Designing a minibinder for an acyl carrier protein

The surface this binder covers is a mostly helical patch on an acyl carrier protein from the Bacteroidota/Chlorobiota group. Small hydrophobic side chains lie there among acidic residues and a lysine. The binder is a helical miniprotein of 67 residues.

The target sequence: MQKEDIIERVNLFLVEEFELEEEQLVAEALLKDDLDIESLDFVDIAVIIEKEFNFQMKTEEMAKLKTLNDFYNYLDQQLNK

The starting binder: SLFARVKRRLVDFANRVLDVLERRGELTSEEAEAGRRYVAELDRDPGPEAVVELQRLSARLMERFQQ

Predicted structure:
Amino acid sequence: MQKEDIIERVNLFLVEEFELEEEQLVAEALLKDDLDIESLDFVDIAVIIEKEFNFQMKTEEMAKLKTLNDFYNYLDQQLNK
Amino acid sequence: SLFARVKRRLVDFANRVLDVLERRGELTSEEAEAGRRYVAELDRDPGPEAVVELQRLSARLMERFQQ
């Protein structure tokens, strides 16, 4: 799966489920401080990720990610091993 | 409204977990379909009790997802 496809799918669910605007979704955006994605959201995200990508993401790994670009790169690395 | 947004998110979450558990083989197709029908019934119910029940269902589905 291409990284560009991963970014597109991630941005879609962030807009649809977390009511974010596309303009907020810049690579350097801080998941917590800029996008308001907190540990309470990690299970919701893990469910979406498993449904979209057939990949069981652990919430502990989500907690290590700082920026949106970190999240994209994490998924790219995991899905394209 | 806030209640409508909360309900929509609970419905979407429950349906996603049902789909994932079915794909994992932790629910049979019959069980997953029964779950989807129940969620749809709660989605159609305009009363506040439907939201409470969706919250309870979602908590149980979350527990199963994390096992």
């Amino acid at each position: 799966m291409q990284k560009e496809d991963i970014i597109e799918r991630v941005n879609l669910f962030l807009v649809e489920e977390f009511e974010l605007e596309e303009e907020q979704l810049v690579a350097e955006a801080l998941l917590k401080d800029d996008l308001d994605i907190e540990s309470l959201d990690f299970v919701d995200i893990a469910v979406i990720i498993e449904k979209e990508f057939n990949f069981q993401m652990k919430t502990e790994e989500m907690a290590k990610l700082k920026t949106l670009n970190d999240f994209y790169n994490y998924l790219d690395q995991q899905l394209n091993k | 409204s806030l209640f409508a947004r909360v309900k929509r998110r609970l419905v979407d979450f429950a349906n996603r977990v049902l789909d994932v558990l079915e794909r994992r083989g932790e629910l049979t197709s019959e069980e997953a379909e029964a779950g989807r029908r129940y969620v749809a019934e709660l989605d159609r119910d305009p009363g506040p009790e439907a939201v409470v029940e969706l919250q309870r269902l979602s908590a149980r589905l979350m527990e199963r997802f994390q096992q």

At the outset, binder Phe13, Arg16 and Val17 in helix 1, with Met62 and Phe65 in helix 3, cover the target's Val43, Ala46 and Val47. Charged residues along helix 1 pair with target Glu17, Glu19, Asp44, Glu50 and Lys51.

Each step makes one or more replacements in the working design, meaning the best binder so far, and is compared with it. Every structure and change in binding described here is a computational prediction, not an experimental observation.

Step 1. Q: Does F13N make this a weaker predicted binder of the target? A: Yes, weaker. Binder Phe13, in helix 1, rests against target Asp44 and Val47, whereas asparagine only grazes Asp44. Binder Met62 picks up contacts with both, but that apparently cannot make up for trading a broad hydrophobic ring for a small polar amide. Phe13 stays.

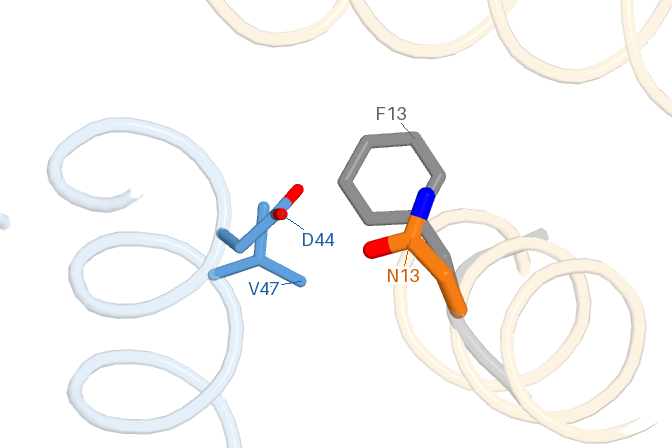
The F13N replacement beside target Asp44 and Val47, with the old side chain in gray, the new one in orange and target residues in blue. The close-ups each come from a single predicted structure, whose polar contacts are dashed; the text counts only contacts that most of the models share.

Step 2. Q: Would the variant with D19L, R24P and Q66D be expected to bind less well than the working design? A: Yes, far less well. Binder Asp19 and Arg24 form salt bridges with target Lys51 and Glu50, respectively, and binder Gln66 brushes target Val43. The variant cannot be placed reliably on the target. Removing those charge pairs and putting proline in helix 1 are plausible causes, but no single replacement can be blamed. All are dropped.

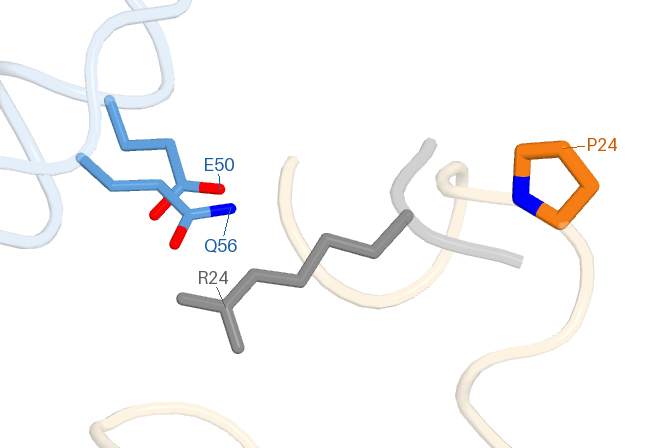
R24P near target Glu50 and Gln56, with the variant laid onto the earlier design's pose.

Step 3. Q: True or false: E53A would outperform the working design in predicted binding. A: False, the two would roughly tie. Neither glutamate nor alanine at this helix 3 position keeps in contact with the target, which probably explains the indifference. The working design retains Glu53.

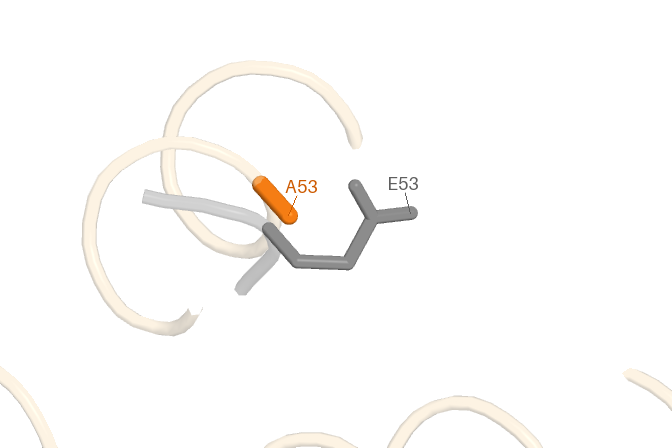
E53A, with no target residue close enough to be drawn.

Step 4. Q: Does V20Q weaken the modelled binding? A: Yes, it does. Binder Val20, in helix 1, sits against target Glu50 and Lys51. Glutamine keeps those contacts, reaches target Val47 and hydrogen-bonds to Glu50, and new salt bridges appear elsewhere. However, binder Phe13 loses target Val47, binder Asp19 loses its bridge to target Lys51, and binder Arg16 no longer leans on target Glu17. The longer side chain seems to unsettle its neighbours, and Val20 stays.

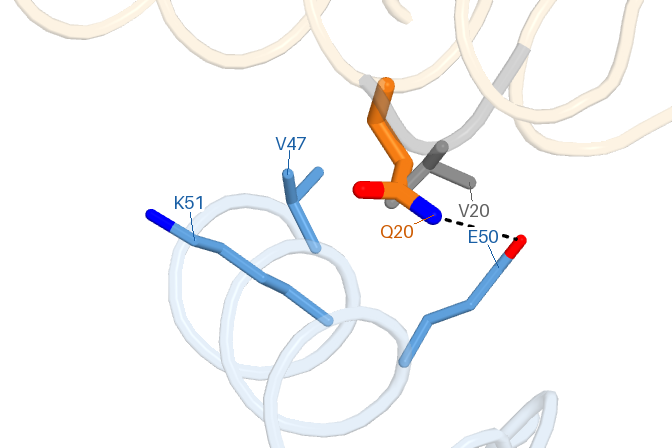
V20Q with target Val47, Glu50 and Lys51.

Step 5. Q: Would the variant with R16W, D19S and M62I bind less well than the working design? A: Yes, much less well, the prediction says. Binder Arg16 lies across target Val47 and Ile48 and pairs with Glu17, binder Asp19 pairs with target Lys51, and binder Met62 touches target Val43. No dependable complex emerges for the variant. Lost charge pairs or tryptophan's bulk could be responsible, but the effects cannot be separated. None of the replacements is kept.

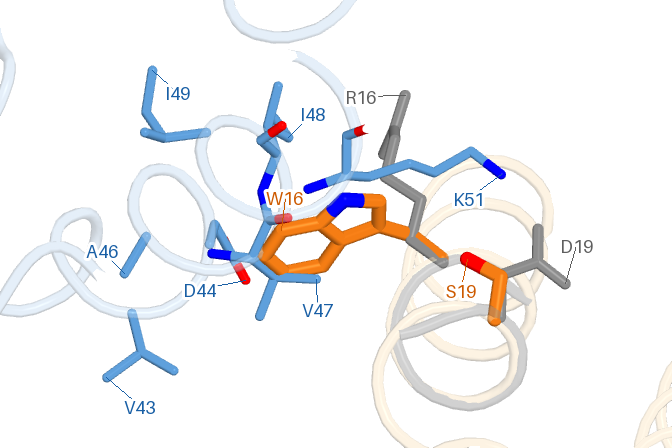
R16W and D19S overlaid on the earlier design's pose, near target residues including Asp44, Val47, Ile48 and Lys51.

Step 6. Q: True or false: D19G would beat the working design in computed binding. A: False, it would underperform. The salt bridge from binder Asp19 to target Lys51 disappears, and binder Arg16 stops resting against target Glu17. Glycine offers the lysine no charged partner and may also loosen helix 1. Asp19 remains.

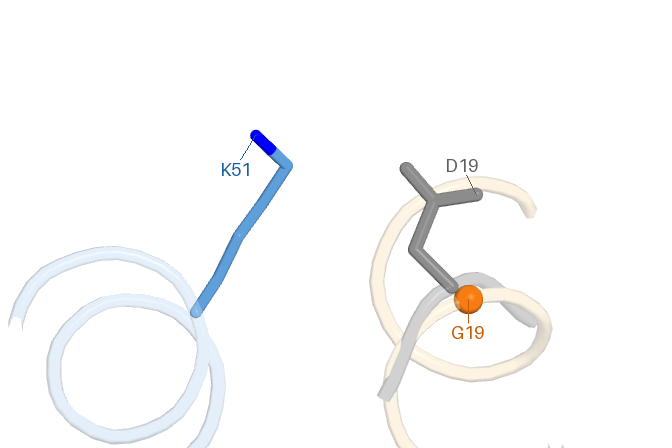
D19G beside target Lys51.

Step 7. Q: Does R23P make this a weaker binder in the model? A: Yes, weaker. Binder Arg23, late in helix 1, donates hydrogen bonds to the backbone of target Glu50 and Lys51. Proline makes no lasting contact, and binder Arg16 again eases away from target Glu17. Proline cannot donate hydrogen bonds and tends to disrupt helices, so either property may contribute. Arg23 stays.

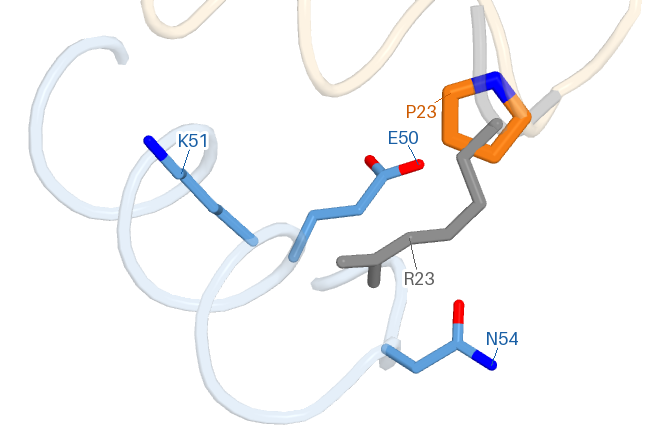
R23P with target Glu50, Lys51 and Asn54.

Step 8. Q: Would the V20K variant be predicted to bind less well than the working design? A: Yes, far less well. Valine fits against target Glu50 and Lys51, while the lysine variant finds no convincing position on the target. Repulsion from Lys51 may play a part, but together with step 4, this suggests a spot poorly suited to long polar side chains. Val20 is retained.

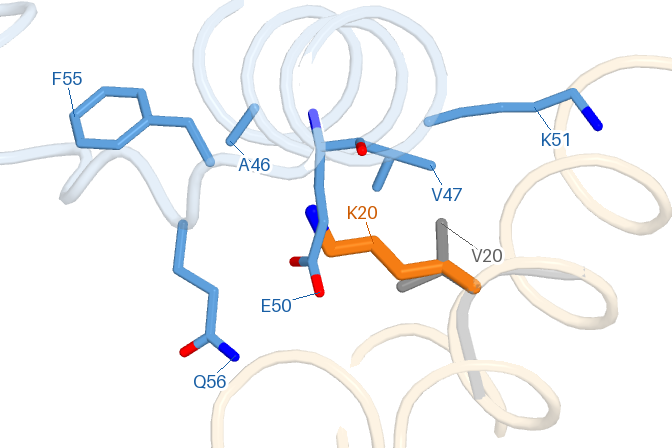
V20K superimposed on the earlier design's pose, near target residues including Val47, Glu50 and Lys51.

Step 9. Q: True or false: the variant with V17T, Q55E and E63R would outperform the working design in predicted binding. A: True, it would. Binder Val17 presses against target Val47, while the similarly sized but more polar threonine only skims it. Binder positions 55 and 63, in helix 3, have no persistent target contact before or after. The contacts do not explain the gain, and no replacement can take sole credit. All three enter the working design.

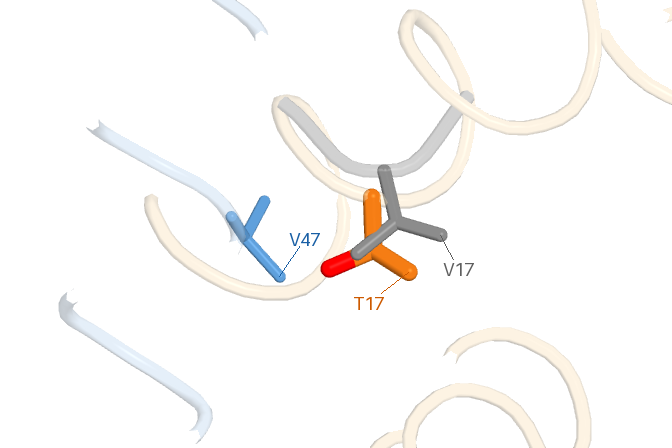
V17T beside target Val47.

Step 10. Q: Does R16N make this a weaker predicted binder? A: No, a stronger one. Binder Arg16 bridges to target Glu17 and lies against Val47, Ile48 and Lys51. Asparagine keeps only the Lys51 contact and adds a hydrogen bond to it. Binder Asp12 also settles against target Glu17, and binder Arg23 gains a hydrogen bond to the backbone of target Lys51. A neutral hydrogen-bond acceptor plausibly suits that lysine better than another positive charge does. R16N is carried forward.

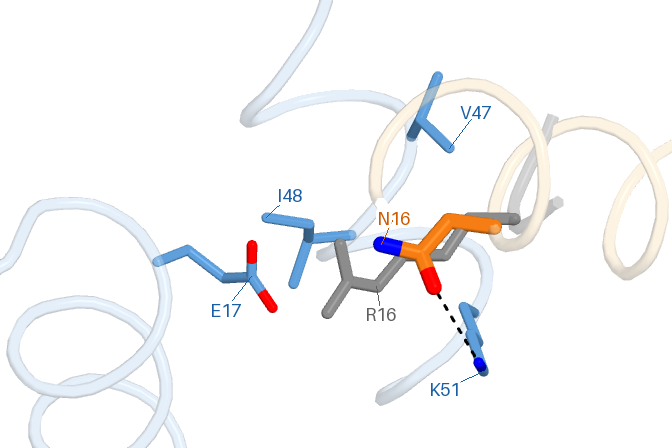
R16N with target Glu17, Val47, Ile48 and Lys51.

Step 11. Q: Would the T17W variant bind less well than the working design? A: Yes, the predicted loss is large. Binder Thr17 makes only light contact with target Val47, and with tryptophan there is no trustworthy bound arrangement. The large ring probably lacks room where valine and threonine both fit. Thr17 stays.

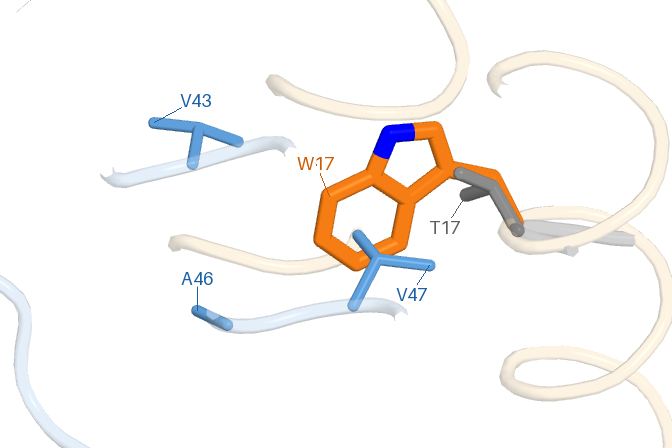
T17W laid onto the earlier design's pose, with target Val43, Ala46 and Val47.

Step 12. Q: True or false: V6T would outperform the working design in modelled binding. A: False, they would be about level. Binder Val6, early in helix 1, has no regular target contact, and threonine just brushes target Glu19. A similarly shaped side chain at the rim seems to matter little, and Val6 remains.

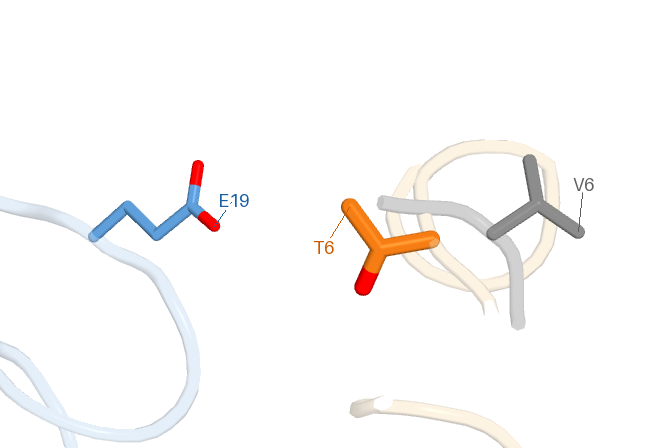
V6T beside target Glu19.

Step 13. Q: Does R24K make the expected binding weaker? A: Yes, far weaker. Like arginine, lysine at this helix 1 position forms a salt bridge with target Glu50, and it also lies against that residue. Binder Arg8 gains a bridge to target Glu19, while binder Arg5 loses its close fit there. These shifts do not explain so large a drop, though arginine's reach and hydrogen-bonding geometry may matter. Arg24 stays.

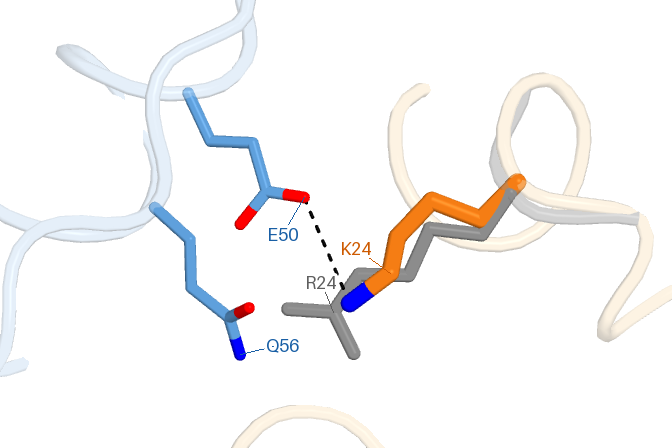
R24K with target Glu50 and Gln56.

Step 14. Q: Would the R23Q variant be computed to bind less well than the working design? A: Yes, much less well. Binder Arg23 hydrogen-bonds to the backbone of target Glu50 and Lys51 and rests on Lys51. Glutamine keeps only the bond to Glu50. Binder Asp19 and Val20 gain contacts nearby, but binder Arg5 and Arg9 lose packing against target Glu19 and Phe18, respectively. The shorter, neutral amide seems unable to reproduce arginine's hold and is not kept.

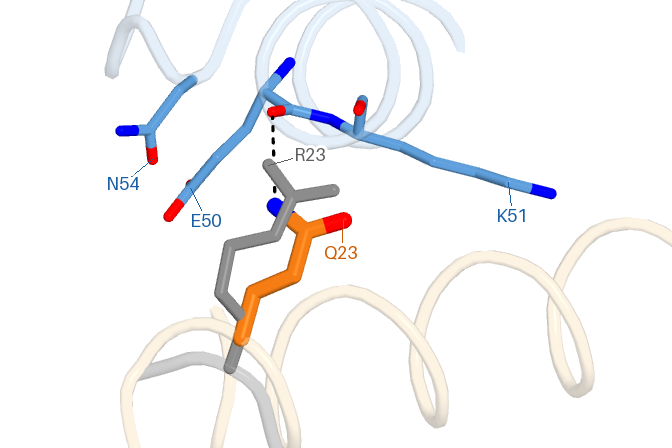
R23Q with target Glu50, Lys51 and Asn54.

Step 15. Q: True or false: R23D would surpass the working design in predicted binding. A: False, it would fall far short. Aspartate loses arginine's contacts with target Glu50 and Lys51, although binder Asp19 now nestles against Lys51. A carboxylate cannot donate hydrogen bonds to backbone carbonyls. Alongside proline and glutamine, it points to a need for a long, positive donor here. Arg23 remains.

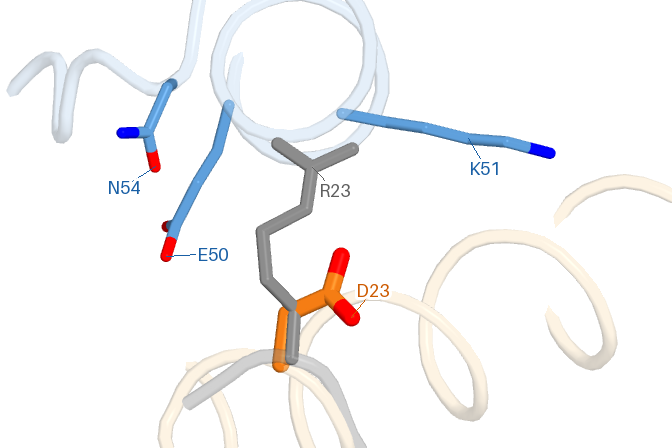
R23D with target Glu50, Lys51 and Asn54.

Step 16. Q: Does F65L make this a weaker binder in the prediction? A: Yes, much weaker. From helix 3, binder Phe65 spans target Val43, Ala46 and Val47. Leucine reaches only Val47, and binder Phe13 loses its own contact with that residue. Hydrophobicity alone appears insufficient without the ring's breadth, so Phe65 stays.

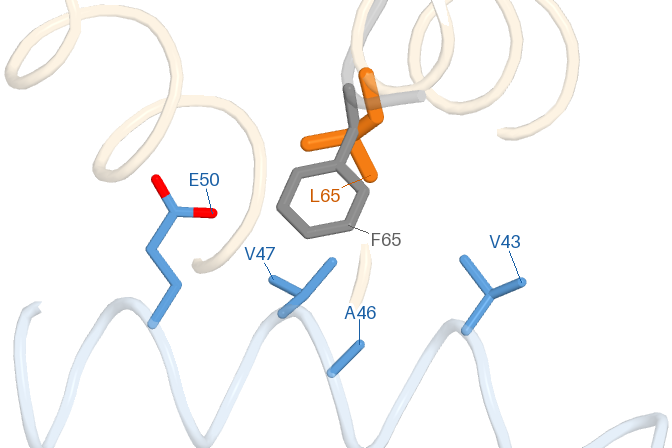
F65L with target Val43, Ala46, Val47 and Glu50.

Step 17. Q: Would the M62R variant bind less well than the working design? A: No, it is predicted to bind better. Binder Met62, in helix 3, lies against target Val43. Arginine preserves that contact and adds a salt bridge to target Asp44. Its hydrocarbon stem and charged tip likely suit this border between hydrophobic and acidic surface. M62R joins the working design.

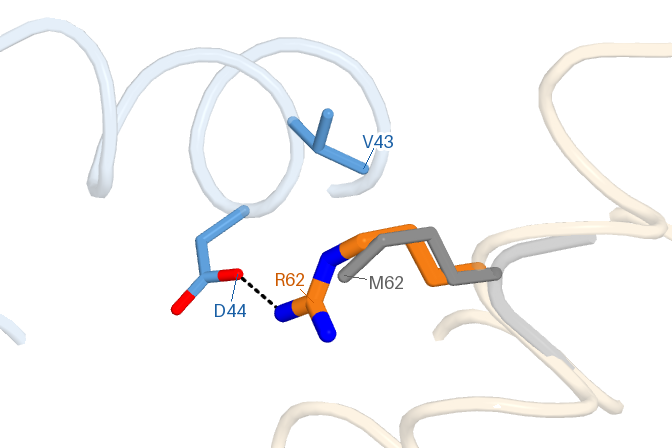
M62R with target Val43 and Asp44.

The best design overall comes from step 17 and carries R16N, V17T, Q55E, M62R and E63R. It is predicted to bind far better than the starting design, and its interface is modelled with confidence.

Its sequence: SLFARVKRRLVDFANNTLDVLERRGELTSEEAEAGRRYVAELDRDPGPEAVVELERLSARLRRRFQQ

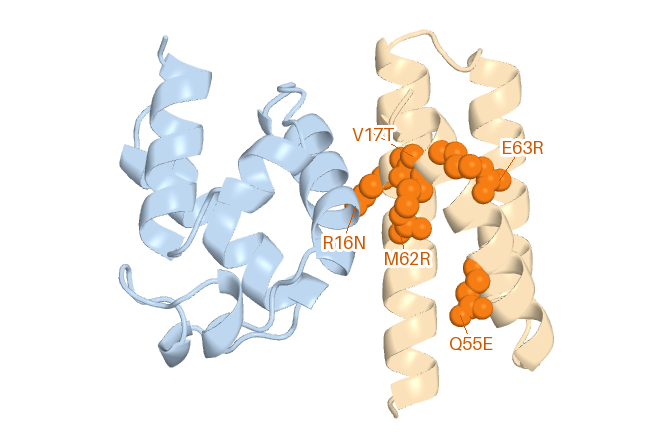
The whole final complex, with the target in pale blue, the binder in pale orange and side chains that differ from the start as orange spheres.

What does this target want from a binder? The predictions favor aromatic cover for its Val43, Ala46 and Val47, supplied by binder Phe13 and Phe65. Beside those rings they favor compact side chains, with threonine or valine at binder position 17 and valine at 20.

Around that centre, they favor specific polar partners. Binder Asn16 and Asp19 offer target Lys51 a hydrogen bond and a negative charge. Binder Arg23 bonds to the backbone of target Glu50 and Lys51 and also to Asn54, binder Arg24 pairs with target Glu50, and binder Arg62 engages target Val43 and Asp44. Binder Arg5 bridges to target Glu19, and binder Arg9 to target Asp41 and Asp44, though neither arginine is tested by replacement.

The predictions argue against shrinking the binder's interface rings, adding bulk at 17, placing long polar side chains at 20, or putting glycine at 19 or proline at 23. They also favor keeping arginine at both 23 and 24, and at 24 even lysine, with the same charge and the same partner, is a poor predicted substitute.